Researcher: The target is a Dabb family protein from an Acidimicrobiales bacterium.

Target sequence: MAIRHVVCFKFVDDVDPASVEALRDALAELGASLGEVLTYELGRDVGANAASWDFAVSATFGDAAGYLSYRDNPRHQEIISEMVNPITAERVSVQFEL

Starting minibinder: MSLEERQYRAMERYIRKRYERFLERAREEGLSKEEARAAFEKMMRKLRSHVRWNVRQLGEDSPSVDPDALEELERRLFRLLEEYVRLFEEELNR

Co-folded model of the target and the binder:
Amino acid sequence: MAIRHVVCFKFVDDVDPASVEALRDALAELGASLGEVLTYELGRDVGANAASWDFAVSATFGDAAGYLSYRDNPRHQEIISEMVNPITAERVSVQFEL
Amino acid sequence: MSLEERQYRAMERYIRKRYERFLERAREEGLSKEEARAAFEKMMRKLRSHVRWNVRQLGEDSPSVDPDALEELERRLFRLLEEYVRLFEEELNR
């Protein structure tokens, strides 16, 4: 069963734009490097709605094992701990069957 | 480098920059000592919550990290925050 993983981030106030750009680049590079990742799309909110959060990733995998391999990837864990969480106030995610 | 050491360094950098920005803002706005202390206490409450959130997320994101290492990481970060409390009190007494 193919899986879509979606995660949304709300950043801390006054987040440094350079930190967001570095995060975007690191995640895009990771997504492109992993064979278990079928599609990997990400970006900043376009500003259409005041209640929207700030940034999202949408990625697909051939099955749940592919998603877990991505989740547990050492470089992914480094990016999350070093680049995501220090600038993030909240994040939520869901993984669902396609 | 371990994930907990990477997080410590990233959080130390974030906390330092947050404090530097706080001092700049307080000076630019001409805050009294009373106003600056109130704003600092508000910032510190947010920083303590952010530390707890980051440590919890590391454990959830990476279940293989030793729980004792997570506990030590949290203690280190709270000790760091207490150093900023002392630094701020010194700044107020200049």

Modeller: All structures and effects on binding here are computed predictions, not measurements.

Researcher: The first mutant carries Q7K and R25Q, in the binder's first helix. Q7 grazes target S81 and N85, while R25 forms a salt bridge with target D14. Keep, cut, or indifferent?

Modeller: Cut; predicted binding worsens sharply, and no reliable bound arrangement emerges. Losing the charge pair could be responsible, as could fitting a long, charged lysine at position 7.

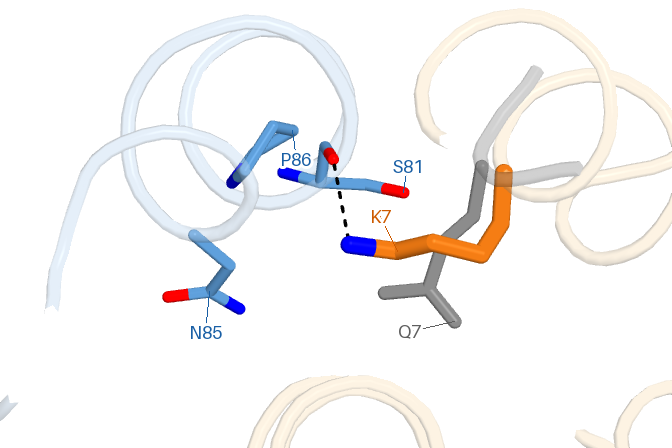
Q7K near target S81, N85 and P86, with the old side chain gray, the new one orange and target residues blue. These views use one predicted model apiece and draw its polar contacts as dashes; some don't hold up in repeat predictions, and the text doesn't count them.

Researcher: Binder Y14 rests against target V12. In the second helix, D61 touches target I80, hydrogen-bonds to N85 and pairs with R91. Rate Y14K with D61E: helps, hurts, or neutral?

Modeller: Hurts badly, by prediction, leaving the binder's placement uncertain. Lysine removes an aromatic surface, and glutamate may overreach aspartate's partners, but their effects can't be separated.

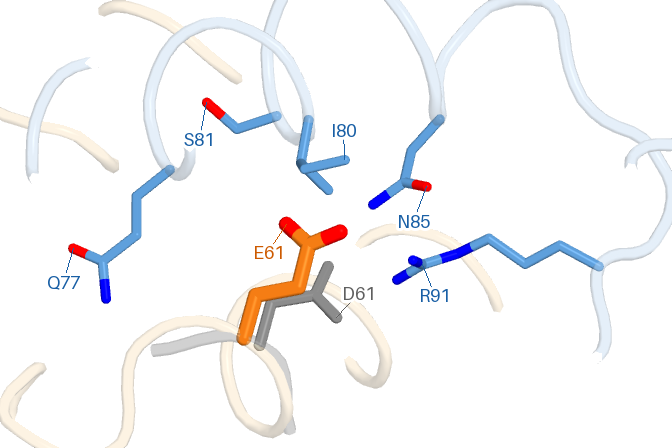
D61E overlaid on the earlier pose, with target Q77, I80, S81, N85 and R91.

Researcher: Binder R6 lies against target E78 and forms salt bridges with E78 and E82. Does the R6F mutant hold on more tightly?

Modeller: Seemingly not; its predicted grip loosens greatly, with no dependable pose. Phenylalanine cannot pair with those acids, and apparently nothing in this mutant compensates.

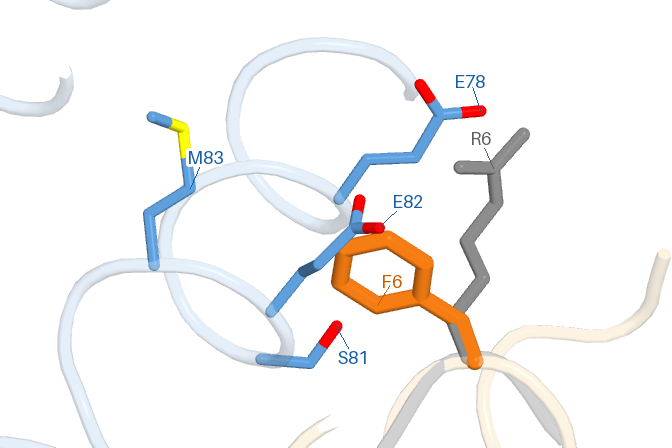
R6F overlaid on the earlier pose, with target E78, S81, E82 and M83.

Researcher: Binder L3 sits against target Q77 and E78, and Q7 skims S81 and N85. Would L3V with Q7M hurt how the binder sticks?

Modeller: Yes, it's predicted to hurt severely, and the complex becomes ill-defined. Valine may fall short of leucine's reach, or methionine may suit its polar surroundings poorly.

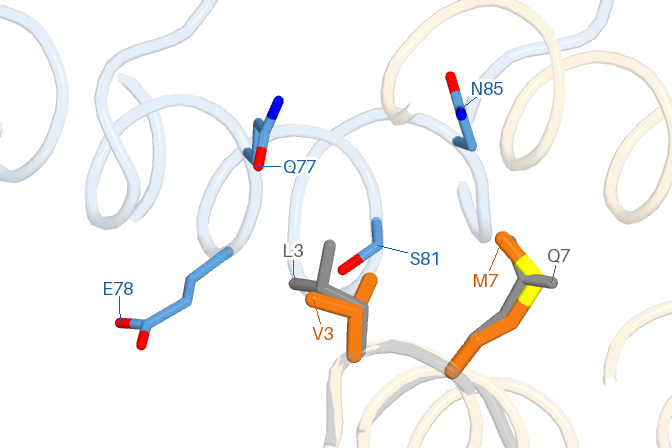
L3V and Q7M overlaid on the earlier pose, with target Q77, E78, S81 and N85.

Researcher: L58, in the binder's second helix, only brushes target S81 and N85. Is L58Q favourable or unfavourable?

Modeller: Strongly unfavourable in the prediction. Glutamine keeps those light contacts, while binder L3 gains packing against target S81, and binder H50 against target P86. The contacts don't explain the drop.

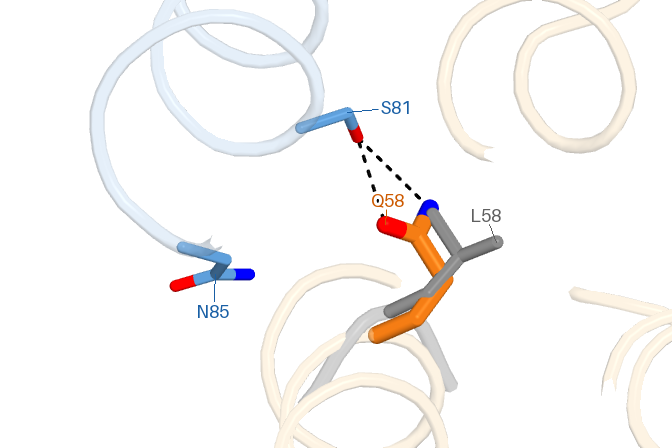
L58Q beside target S81 and N85.

Researcher: Tell me whether L3F with R6E affects binding. These replace the leucine against target Q77 and E78 and the arginine paired with E78 and E82.

Modeller: It seems to: modelled binding weakens greatly, with no clear docking position. The new glutamate probably repels the target's acids, though the larger ring at position 3 could also contribute.

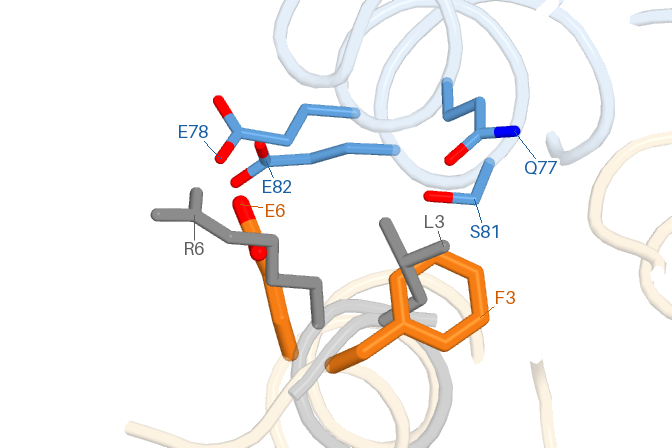
R6E and L3F overlaid on the earlier pose, with target Q77, E78, S81 and E82.

Researcher: Give me a call on Q7Y alone, replacing the glutamine that grazes target S81 and N85.

Modeller: Cut; binding is expected to be far worse, and the binder has no trustworthy placement. A bulky ring may not fit where this helix approaches the target.

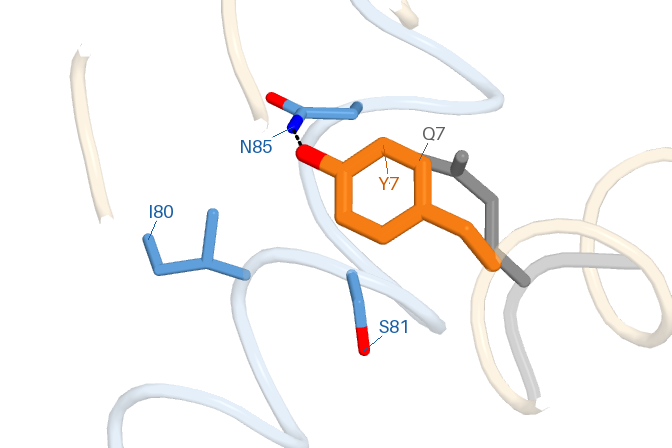
Q7Y near target I80, S81 and N85.

Researcher: Still on the starting sequence, rate Q7S with E90R. Q7 lightly contacts target S81 and N85; E90, in the binder's third helix, has no lasting target contact.

Modeller: Helps, by prediction, so this becomes the working design. S7 just brushes target S81, and R90 has no stable partner on the target. A small residue at position 7 may ease the fit, consistent with the tyrosine result, but neither mutation can be credited alone.

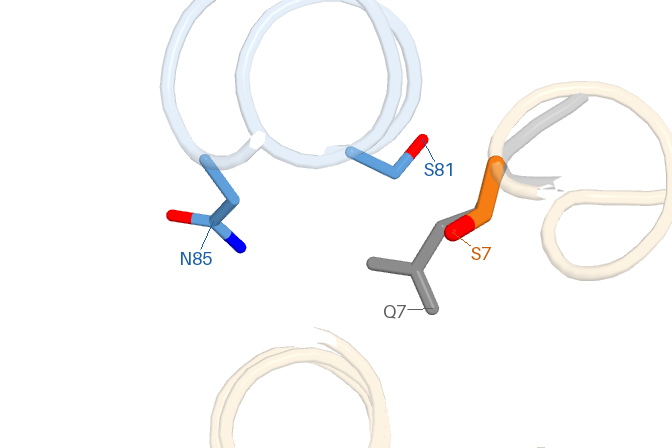
Q7S beside target S81 and N85.

Researcher: In this working design, R6 still touches target E78 and pairs with E78 and E82, but also lies near the target's positively charged R75. Does R6F hold more tightly here?

Modeller: Seemingly not; the computed grip is much looser and the pose unresolved. Any relief from repulsion appears too small to offset the lost salt bridges.

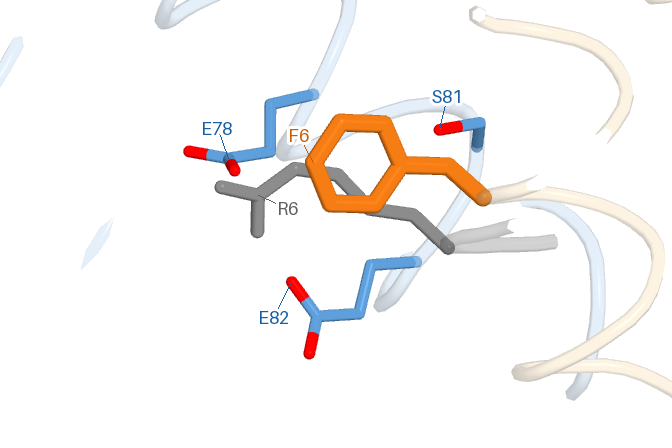
R6F with target E78, S81 and E82.

Researcher: Would R6F hurt when combined with P67E? R6 has those same acidic partners, while P67, in the binder's third helix, makes no consistent target contact.

Modeller: Yes, it's predicted to hurt greatly, again without a credible pose. The change at position 67 apparently cannot make up for removing the arginine.

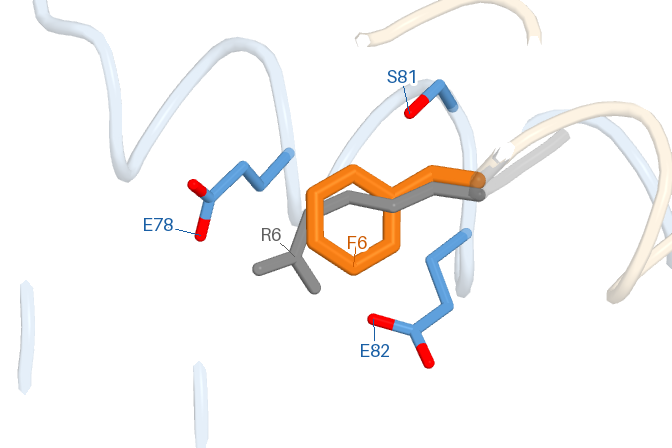
R6F near target E78, S81 and E82.

Researcher: State whether L58S is favourable, given the leucine's marginal contact with target S81 and N85.

Modeller: Very unfavourable, as modelled. Serine has no persistent target contact, and binder L3 leaves target Q77 and E78. Binder R6 moves away from target R75 and against E82, while binder R18 and H50 gain target D14 and V12, respectively. Since both polar replacements fare poorly, leucine may support the packing of the binder's own helices.

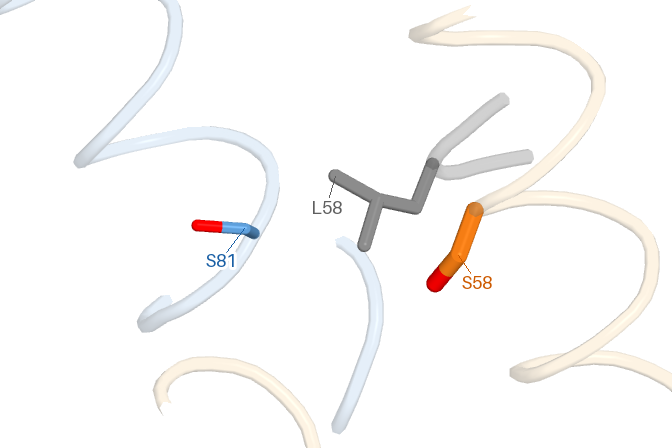
L58S with target S81.

Researcher: Binder Y14 leans on target V12. Does Y14H affect binding?

Modeller: It seems to: predicted binding weakens substantially. Histidine lies against target P86 instead, and the other contacts shift as they do with L58S, including binder L3 losing target Q77 and E78. Tyrosine's larger ring may be needed to cover the nonpolar valine and keep the helix seated.

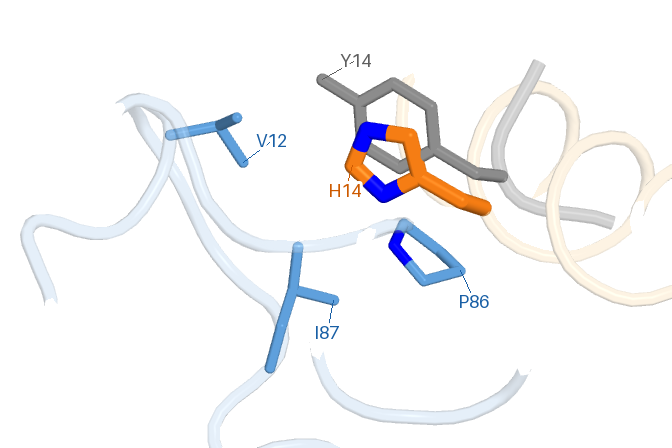
Y14H among target V12, P86 and I87.

Researcher: L3I changes the leucine against target Q77 and E78. Keep, cut, or indifferent?

Modeller: Cut; computed binding worsens. Isoleucine touches target Q77 and S81, giving up E78, and binder A10 loses target P86. Branching closer to the backbone probably changes how the helix sits, even though the side chain stays hydrophobic.

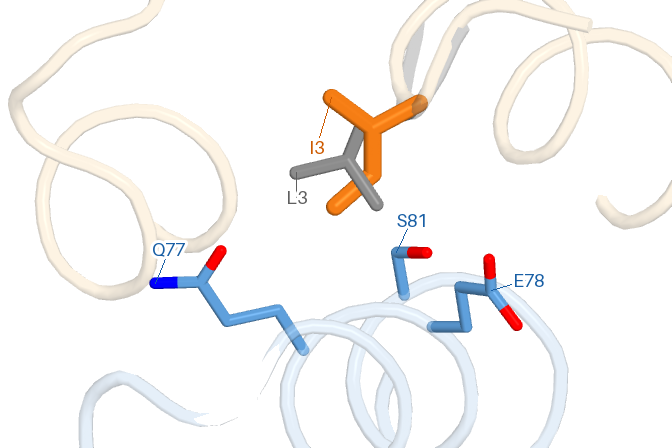
L3I with target Q77, E78 and S81.

Researcher: Rate D61A. The aspartate contacts target I80, hydrogen-bonds to N85 and forms a salt bridge with R91.

Modeller: Hurts heavily in the prediction, with no well-defined complex. Alanine can supply neither the hydrogen bond nor the charge, which suggests that these anchor the second helix.

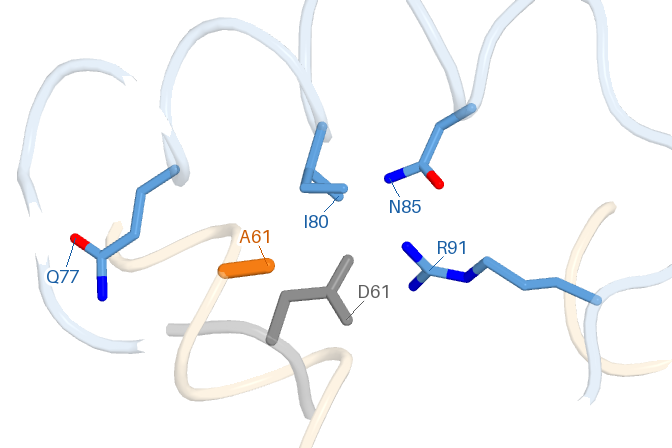
D61A with target Q77, I80, N85 and R91.

Researcher: R6F with Y14H replaces the arginine paired with target E78 and E82 and the tyrosine on V12. Does this mutant hold on more tightly?

Modeller: Seemingly not; its modelled hold is far weaker and its position uncertain. Each mutation is unfavourable alone, and neither appears to repair what the other removes.

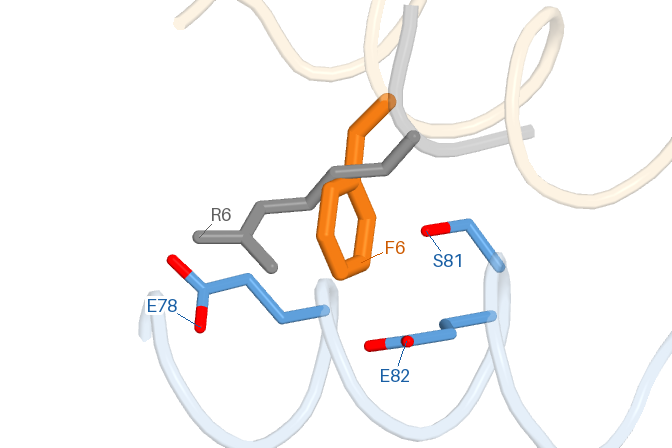
R6F beside target E78, S81 and E82.

Researcher: Binder A10 nestles against target E82 and P86, and binder Q57 hydrogen-bonds to target R91. Would A10I with Q57N hurt?

Modeller: Yes, a large loss is predicted, with no reliable docking. Isoleucine may crowd a close approach, and the shorter asparagine may not reach target R91. Either could account for it.

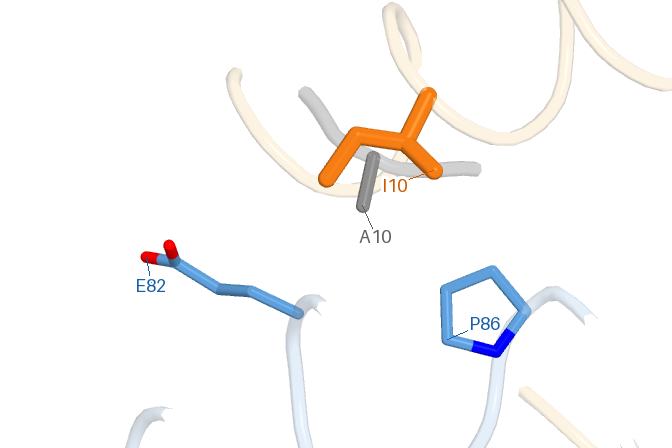
A10I beside target E82 and P86.

Researcher: Is R6F with A10G favourable or unfavourable? R6 pairs with target E78 and E82, and A10, a helical turn along, touches target E82 and P86.

Modeller: Favourable, by prediction, and both mutations join the working design. F6 lies against target E78 and E82, while G10 only skims E82 and P86. Binder R9 gains a salt bridge to target E82 and binder K17 packs against target D16, though binder D61 loses target I80.

R6F alone does very poorly on the same background, so A10G makes the difference there. Removing the methyl may let the ring settle against the glutamates' carbon chains while R9 takes over the charge pairing. What A10G does without F6 is unknown.

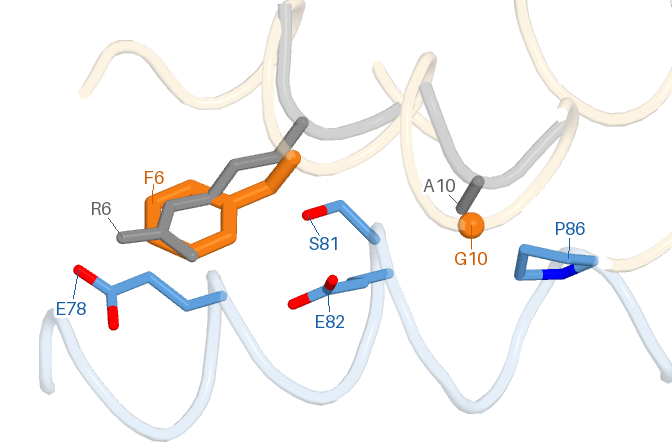
R6F and A10G with target E78, S81, E82 and P86.

Researcher: R18, in the binder's first helix, makes only glancing contact with target D14. Tell me whether R18L affects binding.

Modeller: It doesn't appear to; predicted binding is about the same, so R18 stays. Leucine also just grazes target D14, suggesting that this design depends little on the charge at position 18.

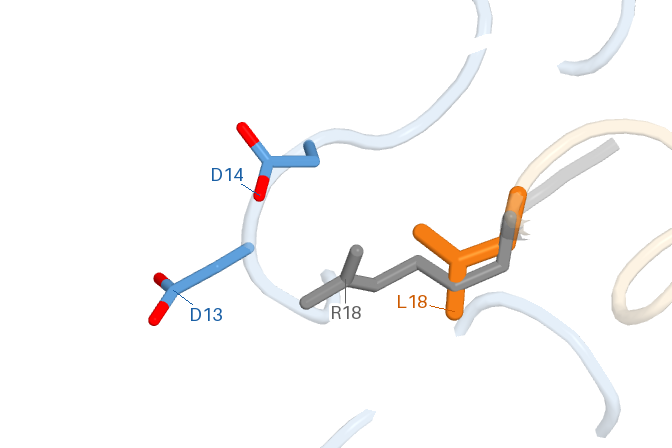
R18L near target D13 and D14.

Researcher: Binder K17 lies against target D16 and forms a salt bridge with it. What's your call on K17H?

Modeller: Keep; predicted binding improves. Histidine stays against target D16 and trades the salt bridge for a hydrogen bond to the backbone of D14. Binder Y14 gains a hydrogen bond to the target's D13 backbone, and binder R18 now rests on target D14. The compact ring may let the helix fit this loop more closely.

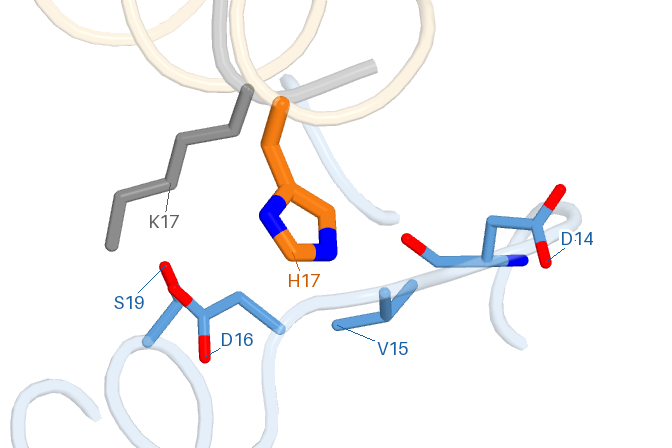
K17H with target D14, V15, D16 and S19.

Researcher: Which design is best overall?

Modeller: The one carrying R6F, Q7S, A10G, K17H and E90R. It is predicted to bind far better than the start, with a confidently modelled interface.

Final sequence: MSLEEFSYRGMERYIRHRYERFLERAREEGLSKEEARAAFEKMMRKLRSHVRWNVRQLGEDSPSVDPDALEELERRLFRLLEEYVRLFERELNR

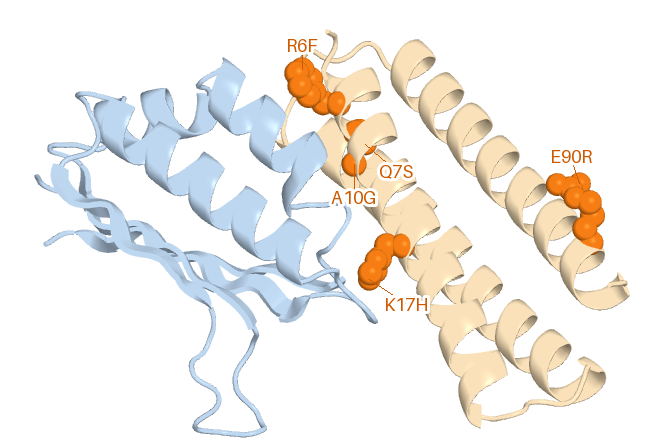
The final complex, with the target pale blue, the binder pale orange and side chains that differ from the start as orange spheres.

Researcher: What does this target want from a binder?

Modeller: The predictions favor a first helix that fits closely along target Q77, E78, E82 and P86. That means leucine at binder position 3, phenylalanine at 6 together with glycine at 10, and probably a small residue at 7. Binder R9 and R13 pair with target E82, and binder M11 covers target P86.

At the target's loop from V12 to D16, they favor tyrosine at binder position 14 and histidine at 17, rings that combine packing with hydrogen bonds to the backbone. Binder R18, R25 and K46 offer positive charge to target D13 and D14, though R18 looks replaceable.

On the second helix, they favor aspartate at 61 for target N85 and R91, and leucine at 58. Binder H50, W53, N54 and Q57 also engage the target's stretch from N85 to R91, but no mutant isolates their contributions.

The changes to avoid, by these predictions, are a bulky ring at 7, isoleucine at 3, histidine at 14, polar residues at 58, alanine at 61, and phenylalanine at 6 without the accompanying glycine at 10.